Designing a nanobody against archaeal Gar1

The target was Gar1, a protein of the H/ACA RNA-protein complex, from a Candidatus Helarchaeota archaeon. The site lay in its loops, where hydrophobic side chains sat among acidic residues and lysines.

Target sequence: MRRINKVLHVSNQKHLIVRVAPNQINVLKIGQTVVTENLTKLGRIFDIFGPVNHPFVSIKLNPDIMGAENLVGEMIYSFEEKKSKKRKRNS

Starting nanobody (VHH): QVQLVESGGGLVRTGGSLRLSCAASGSIDDILFTKWYRQAPGLQREWIATIAYNGIIRYASSVEGRFTGSRENEETVYLYLNNLEPEDTAVYYCEVYLEDEEAYYWGQGTQVTVSS

Here is the predicted structure of the unmutated complex.
């Protein structure tokens, strides 16, 4: 798993917003699973956006995540999804 | 869904060691994370370790360096408890999270008692 950064804030759509370094863009991918340090599943990378030299990542939280504002300032990580089945969840 | 059985608990003296096991059966190929928690009398459950399906492991700071997790296979994980202290006395639980079911399953726990 790879470190992303500390959560900057939570959007009105329950996305985590995180500032990332330009050199992280090549290894972060939309749809990657995002976890806490203790490997609690939070959601998936939804978008990578912003200026080239100051990019951001948004993470769409799973509906079961409560208290998303408590995640502000917490370090989050991308995690390799288990690929045991090709039939995945509906998007 | 899965069924979980913890084992390996017991009574041990301060400074002793134990090996806990979490054995899963059922839809084990859906398990993404296996976690260890403990609960001492009168306290809330405390997270102590997470072992991912791919072998990545994380520890709570309170046990890091003394406890070691390992994955034997998709069914079984171990937690090695070393340098045990009376404060480690608790019921130890494993929990699994199933990715596609999006559900948590718990075992019934195994008692660890550390005497002075």
């Amino acid at each position: 798993m790879r470190r992303i950064n500390k959560v900057l804030h939570v959007s009105n759509q329950k996305h985590l917003i995180v500032r990332v370094a330009p050199n992280q863009i090549n290894v972060l991918k939309i749809g990657q699973t995002v976890v806490t340090e203790n490997l609690t599943k939070l959601g998936r990378i939804f978008d990578i956006f912003g200026p080239v030299n100051h990019p951001f990542v948004s993470i769409k939280l799973n509906p079961d995540i409560m208290g998303a504002e408590n995640l502000v300032g917490e370090m989050i990580y991308s995690f390799e999804e288990k690929k045991s089945k090709k039939r995945k969840r509906n998007s | 869904q899965v069924q979980l059985v913890e084992s390996g608990g017991g009574l041990v003296r301060t400074g002793g060691s134990l090996r806990l096991s979490c054995a899963a059966s059922g839809s084990i190929d859906d398990i993404l994370f296996t976690k260890w928690y403990r609960q001492a009398p009168g306290l809330q459950r405390e997270w102590i370790a997470t072992i991912a399906y791919n072998g990545i492991i994380r520890y709570a700071s309170s046990v890091e360096g003394r406890f070691t997790g390992s994955r034997e296979n998709e069914e079984t994980v171990y937690l090695y408890l070393n340098n045990l202290e009376p404060e480690d006395t608790a019921v130890y639980y494993c929990e699994v999270y199933l990715e596609d079911e999006e559900a948590y399953y718990w075992g019934q726990g195994t008692q660890v008692t550390v005497s002075s």

All structures and binding changes described here were computed, and none was measured. Numbering runs sequentially along each chain and follows no antibody scheme.

At the start, binder Leu32 and Phe33 in CDR1, the first recognition loop, joined Ala52 and Tyr53 in CDR2 around target Phe79. Binder Phe33, Thr50 and Arg58 rested against target Leu39. Each candidate was made by editing the baseline, the best binder so far, and was compared with it.

1. Leu32Glu in CDR1 was predicted to strengthen binding. Leucine had touched target Phe79, whereas glutamate formed a salt bridge with target Lys41 and lay against Lys85. Binder Glu99 also gained a salt bridge to target Lys85 and no longer sat near the like charge of target Glu81. An acid able to reach Lys41 probably suited this lysine-rich surface. This candidate became the baseline.

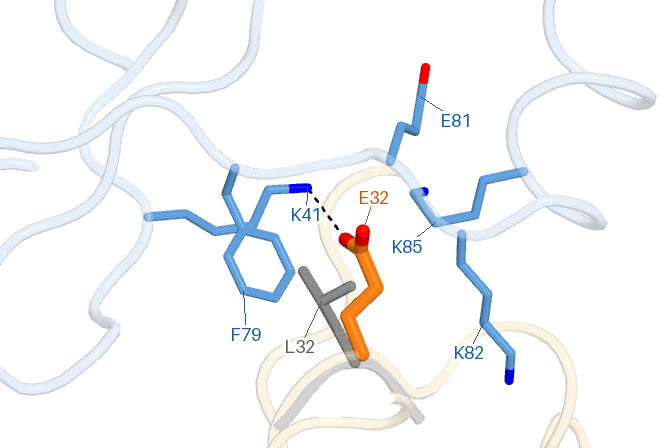
Leu32Glu is shown with target Lys41, Phe79 and Lys85, with the old side chain gray, the new one orange and target residues blue. Only one of the repeated predictions is pictured each time, with dashes for its possible hydrogen bonds; the text follows the consensus of the predictions, so the two can differ.

2. Ala52Ile in CDR2 with Tyr97His in CDR3 brought a large predicted loss, and the binder could not be placed with confidence. Alanine had sat against target Phe79, and tyrosine had hydrogen-bonded to target Asp64. Crowding by the branched isoleucine or loss of that bond could have been responsible.

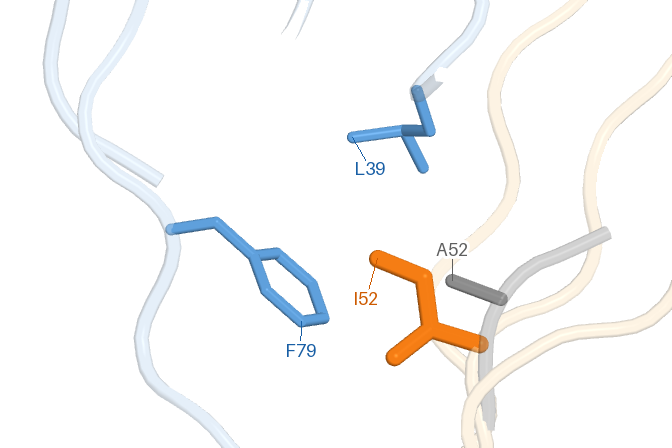
Ala52Ile is shown with target Leu39 and Phe79.

3. With Asp30Ile in CDR1 and Arg58Leu in CDR2, computed binding went down sharply. Aspartate had formed a salt bridge with target Lys88, and arginine had leaned on target Leu39. Both edits exchanged a charged group for a hydrophobic one, but no reliable complex emerged, and neither could be blamed alone.

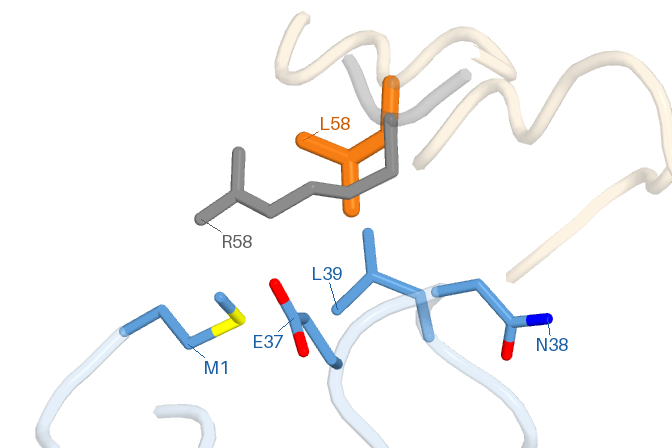
Arg58Leu appears with target Met1, Glu37, Asn38 and Leu39.

4. Asp30Asn reduced predicted binding. The neutral amide, though similar in size to aspartate, lost the salt bridge to target Lys88 and found no lasting partner. Binder Asp29 also lost a backbone hydrogen bond to target Ser84. These losses apparently outweighed a new bond from binder Glu32 to the backbone of target Lys82.

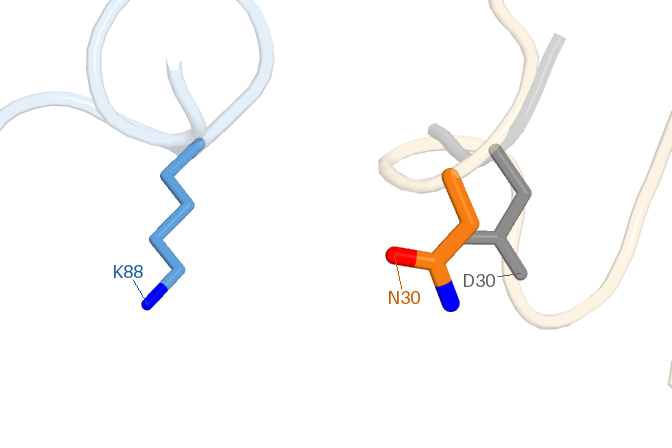
Asp30Asn is drawn with target Lys88.

5. Glu32Lys was predicted to weaken binding greatly, leaving no dependable model of the complex. Glutamate had paired with target Lys41 and touched Lys85, so reversing its charge probably turned attraction into repulsion.

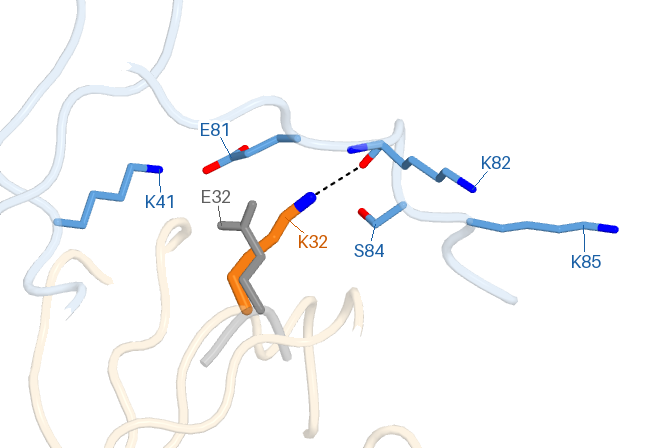
Glu32Lys is shown with target Lys41, Glu81, Lys82 and Lys85.

6. Tyr97Met and Asp100Ser, both in CDR3, gave a predicted loss. The tyrosine's hydrogen bond to target Asp64 and the aspartate's salt bridge to target Lys85 disappeared, and neither replacement held a stable contact. Methionine lacks the hydroxyl and serine the charge, so either edit may have contributed.

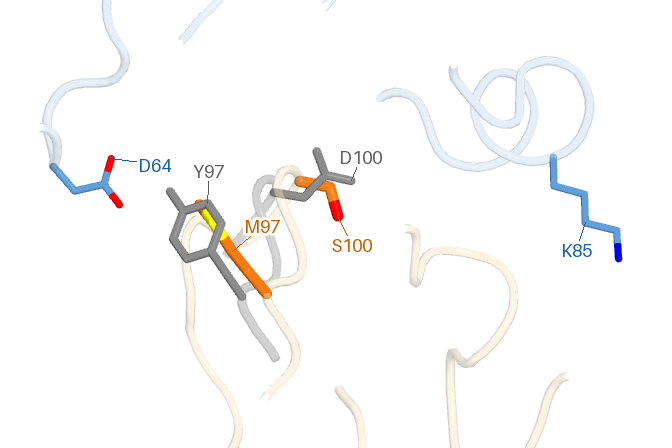
Tyr97Met and Asp100Ser appear with target Asp64 and Lys85.

7. With Glu99Gln and Tyr104Arg in CDR3, computed binding went up. Glutamate's salt bridges to target Lys41, Arg44 and Lys85 gave way to a glutamine that lay against target Lys82 and hydrogen-bonded to its backbone. Binder position 104 lost its bond to target Asp64, while binder Glu32 gained one to the target Lys82 backbone and binder Asp100 one to target Ser84. The rearranged hydrogen bonds may have repaid the lost salt bridges, which often contribute little when exposed to water. Neither edit was tested alone, and both entered the baseline.

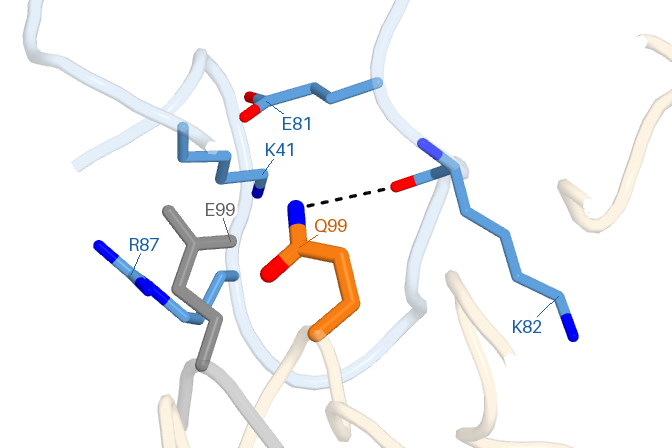
Glu99Gln is shown with target Lys41, Glu81, Lys82 and Arg87, with the old binder superimposed on the new pose.

8. Glu32Asp with Arg58Tyr greatly reduced predicted binding, and no trustworthy arrangement was found. Glutamate had reached target Lys41 and the Lys82 backbone, while arginine had lain along target Met1, Glu37 and Leu39. Aspartate keeps the charge but is one carbon shorter and may have fallen short, although the tyrosine ring could equally have fitted poorly.

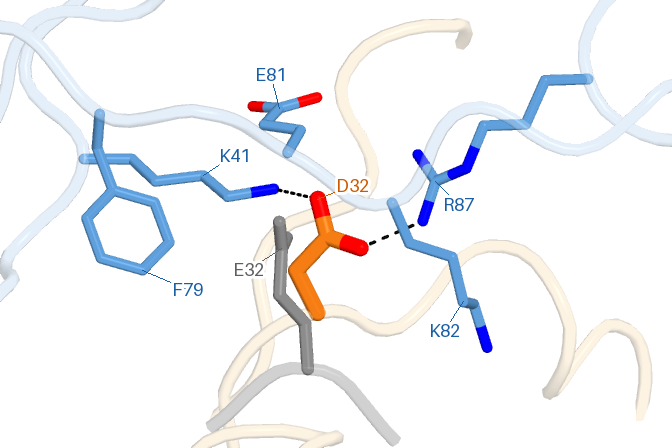
Glu32Asp is drawn with target Lys41, Phe79, Glu81 and Lys82.

9. Arg58His left predicted binding about unchanged. Histidine kept arginine's contact with target Met1 and traded packing against Glu37 and Leu39 for a hydrogen bond to the Glu37 backbone. The exchange seemed roughly even, and the baseline kept arginine.

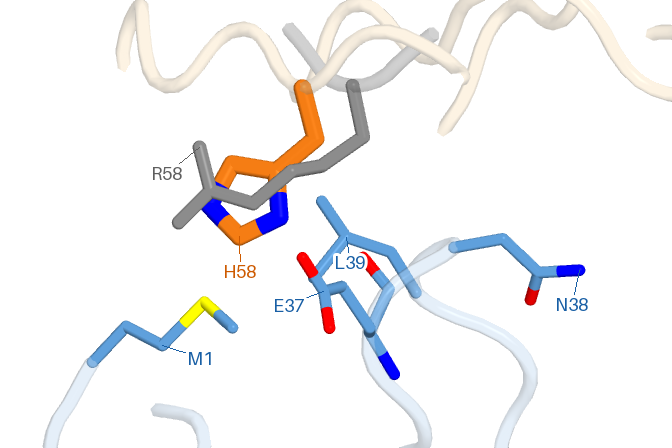
Arg58His appears with target Met1, Glu37, Asn38 and Leu39.

10. Asp100Gly made little difference to computed binding. Aspartate had hydrogen-bonded to target Ser84, which glycine only grazed, and binder Gln99 lost its bond to the target Lys82 backbone. The aspartate side chain thus appeared dispensable in this baseline, but the edit was not carried forward.

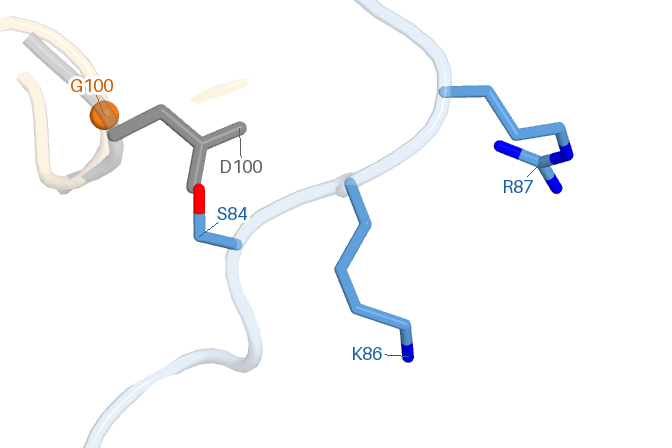
Asp100Gly is shown with target Ser84, Lys86 and Arg87.

11. Phe33Gly in CDR1 caused a large predicted loss, with the binder's placement left uncertain. The ring had nestled against target Leu39, Lys41 and Phe79. Removing it probably emptied the hydrophobic center of the interface, and glycine may also have loosened the loop.

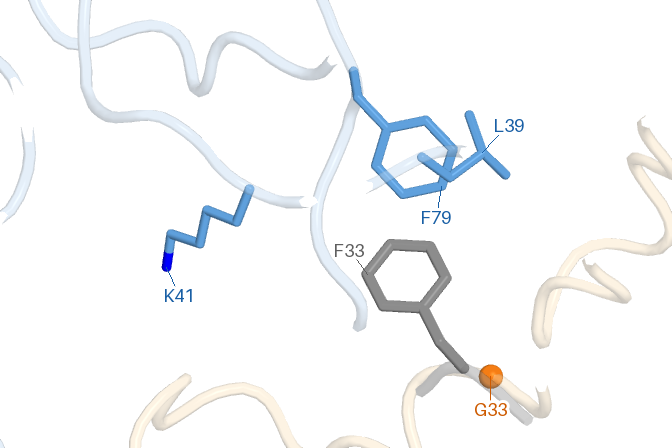
Phe33Gly is drawn with target Leu39, Lys41 and Phe79.

12. Glu32Leu sent computed binding down steeply and yielded no reliable complex. Leucine could supply neither the salt bridge to target Lys41 nor the hydrogen bond to the Lys82 backbone. The starting design had accommodated this same leucine, so the intervening CDR3 edits may have increased reliance on glutamate, perhaps because binder residue 99 no longer offered target Lys41 a negative charge.

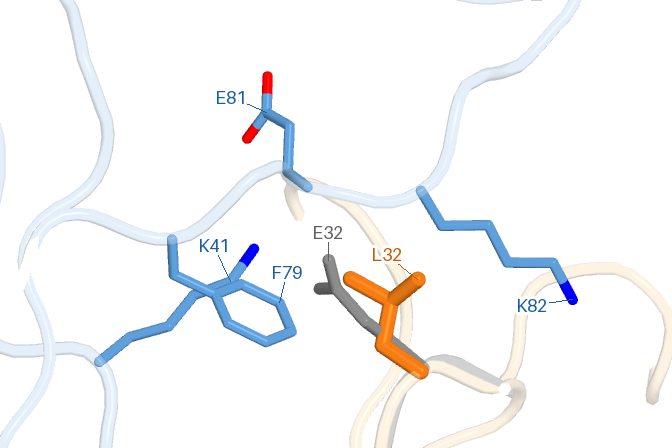
Glu32Leu appears with target Lys41, Phe79, Glu81 and Lys82, with the variant overlaid on the earlier design's pose.

13. Arg58Asn with Asp100Tyr was predicted to weaken binding. Asparagine bonded to the backbone of target Glu37 but gave up arginine's packing, including that against target Met1. Tyrosine touched target Ser84 and Lys86 without aspartate's hydrogen bond, and binder Gln99 lost its bond to the target Lys82 backbone. Given candidates 9 and 10, the lost Met1 contact was a plausible cause, but tyrosine's bulk could not be excluded.

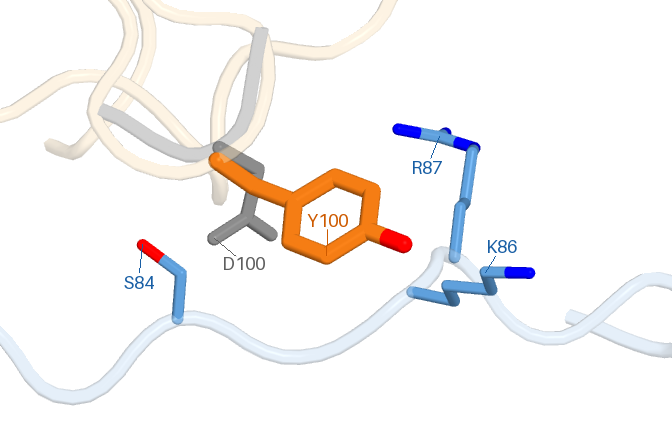
Asp100Tyr is shown with target Ser84, Lys86 and Arg87.

14. For Thr50Lys in CDR2 with Asp100Ser, predicted binding was much reduced, and the complex could not be modelled confidently. Threonine had bonded to the backbone of target Asn38 and touched Leu39, and aspartate had bonded to target Ser84. Since binder position 100 had tolerated glycine, the long, charged lysine was the likelier cause, though it was not isolated.

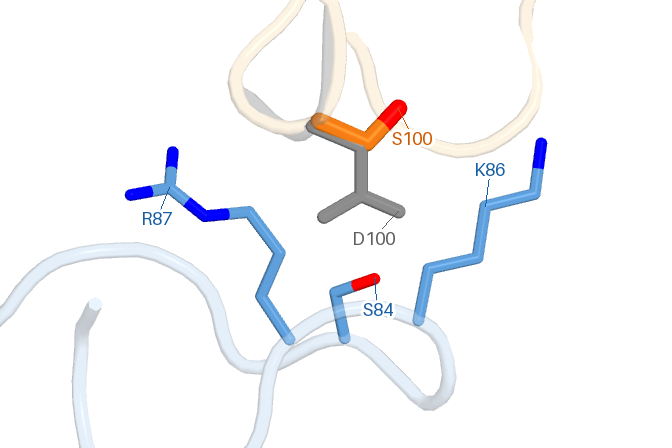
Asp100Ser is drawn with target Ser84, Lys86 and Arg87, with the variant overlaid on the earlier design's pose.

15. Arg104His produced a predicted gain. Neither side chain engaged the target consistently, so local contacts did not explain the result. Elsewhere, binder Asp29 gained a salt bridge to target Lys85, and shedding a positive charge may have helped against so basic a target. This candidate became the baseline.

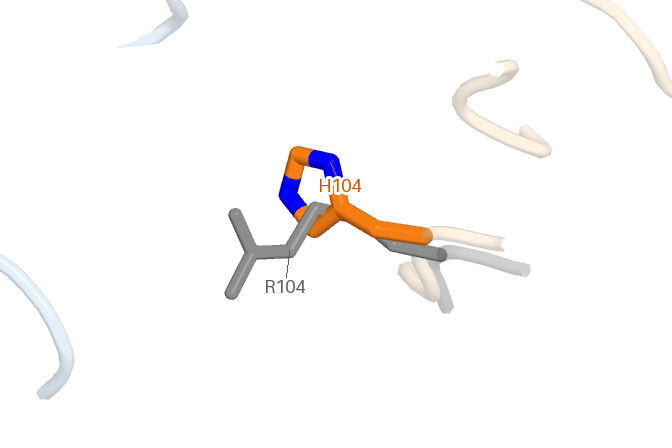
Arg104His is shown with no target residue near enough to draw.

16. Asp30Ser with Tyr53Arg was predicted to weaken binding severely, and no convincing bound position remained. Aspartate had only brushed target Lys82, whereas tyrosine had packed against target Phe79, Glu81 and Lys82 and bonded to the backbones of Glu80 and Glu81. Replacing that ring with a positive charge beside a lysine probably mattered more, although the pairing left this unproven.

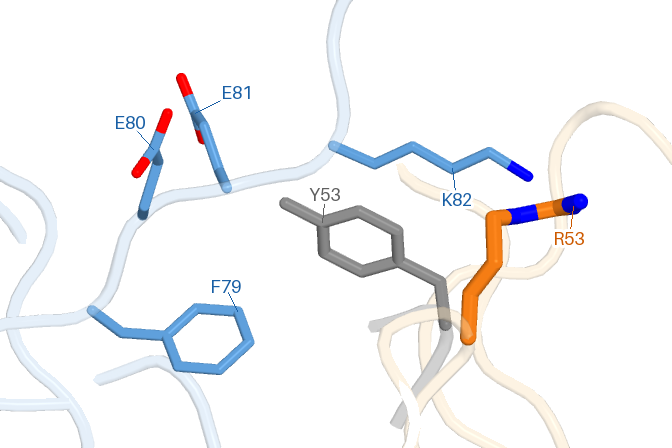
Tyr53Arg appears with target Phe79, Glu80, Glu81 and Lys82, with the variant overlaid on the earlier design's pose.

17. With Asp30Glu, computed binding went down. A glancing contact with target Lys82 became equally faint ones with Ser84 and Lys86, and binder Tyr53 lost its bond to the target Glu81 backbone. The charge was preserved, so the extra length may have disturbed neighboring contacts.

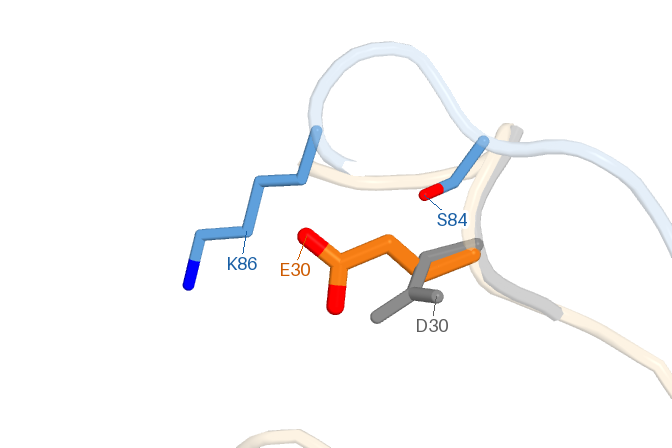
Asp30Glu is shown with target Ser84 and Lys86, with the old binder superimposed on the new pose.

18. Ile56Phe in CDR2 led to a predicted loss. Isoleucine had touched target Met1, and phenylalanine reached Leu39 and Phe79 as well, but binder Arg58 lost its own contact with target Met1. The ring may have crowded a patch that was already well covered.

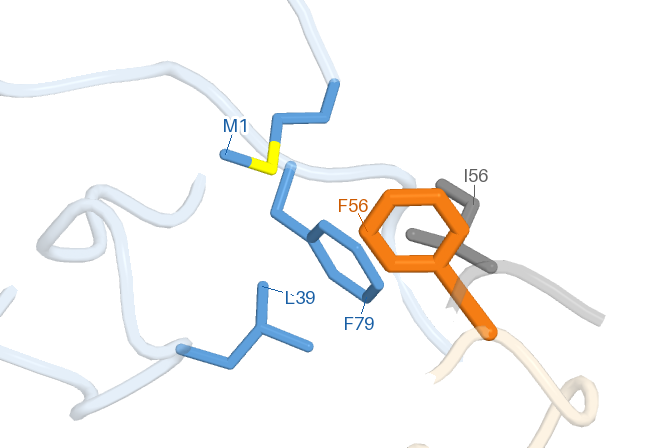
Ile56Phe is drawn with target Met1, Leu39 and Phe79.

The best design was candidate 15, which carried Leu32Glu, Glu99Gln and Tyr104His relative to the start. Its predicted binding was greatly improved over the starting design, and its interface was modelled with confidence.

Final sequence: QVQLVESGGGLVRTGGSLRLSCAASGSIDDIEFTKWYRQAPGLQREWIATIAYNGIIRYASSVEGRFTGSRENEETVYLYLNNLEPEDTAVYYCEVYLQDEEAHYWGQGTQVTVSS

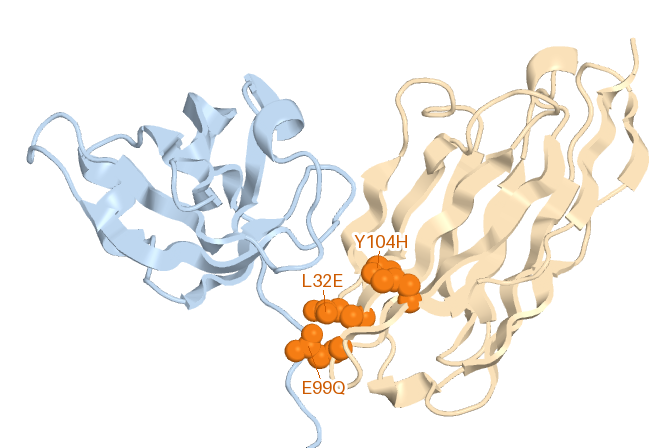
The final complex is shown with the target pale blue, the binder pale orange and the side chains that differ from the start as orange spheres.

Overall, the predictions favored a binder that covered target Leu39 and Phe79 using aromatic rings at binder positions 33 and 53, supported by compact Thr50 and Ala52. Beside this patch, they favored glutamate at binder position 32 and, as part of a paired edit, glutamine at 99, both engaging target Lys41 and the Lys82 backbone. Near target Met1, isoleucine was preferred to phenylalanine at binder position 56, and arginine or histidine served at 58. At the binder's periphery, aspartate was preferred at 30 and histidine over arginine at 104, while 100 tolerated glycine. The predictions argued against placing lysine or leucine at 32 or removing the ring at 33 and, less certainly because those edits came in pairs, against enlarging 50 or 52 or putting arginine at 53.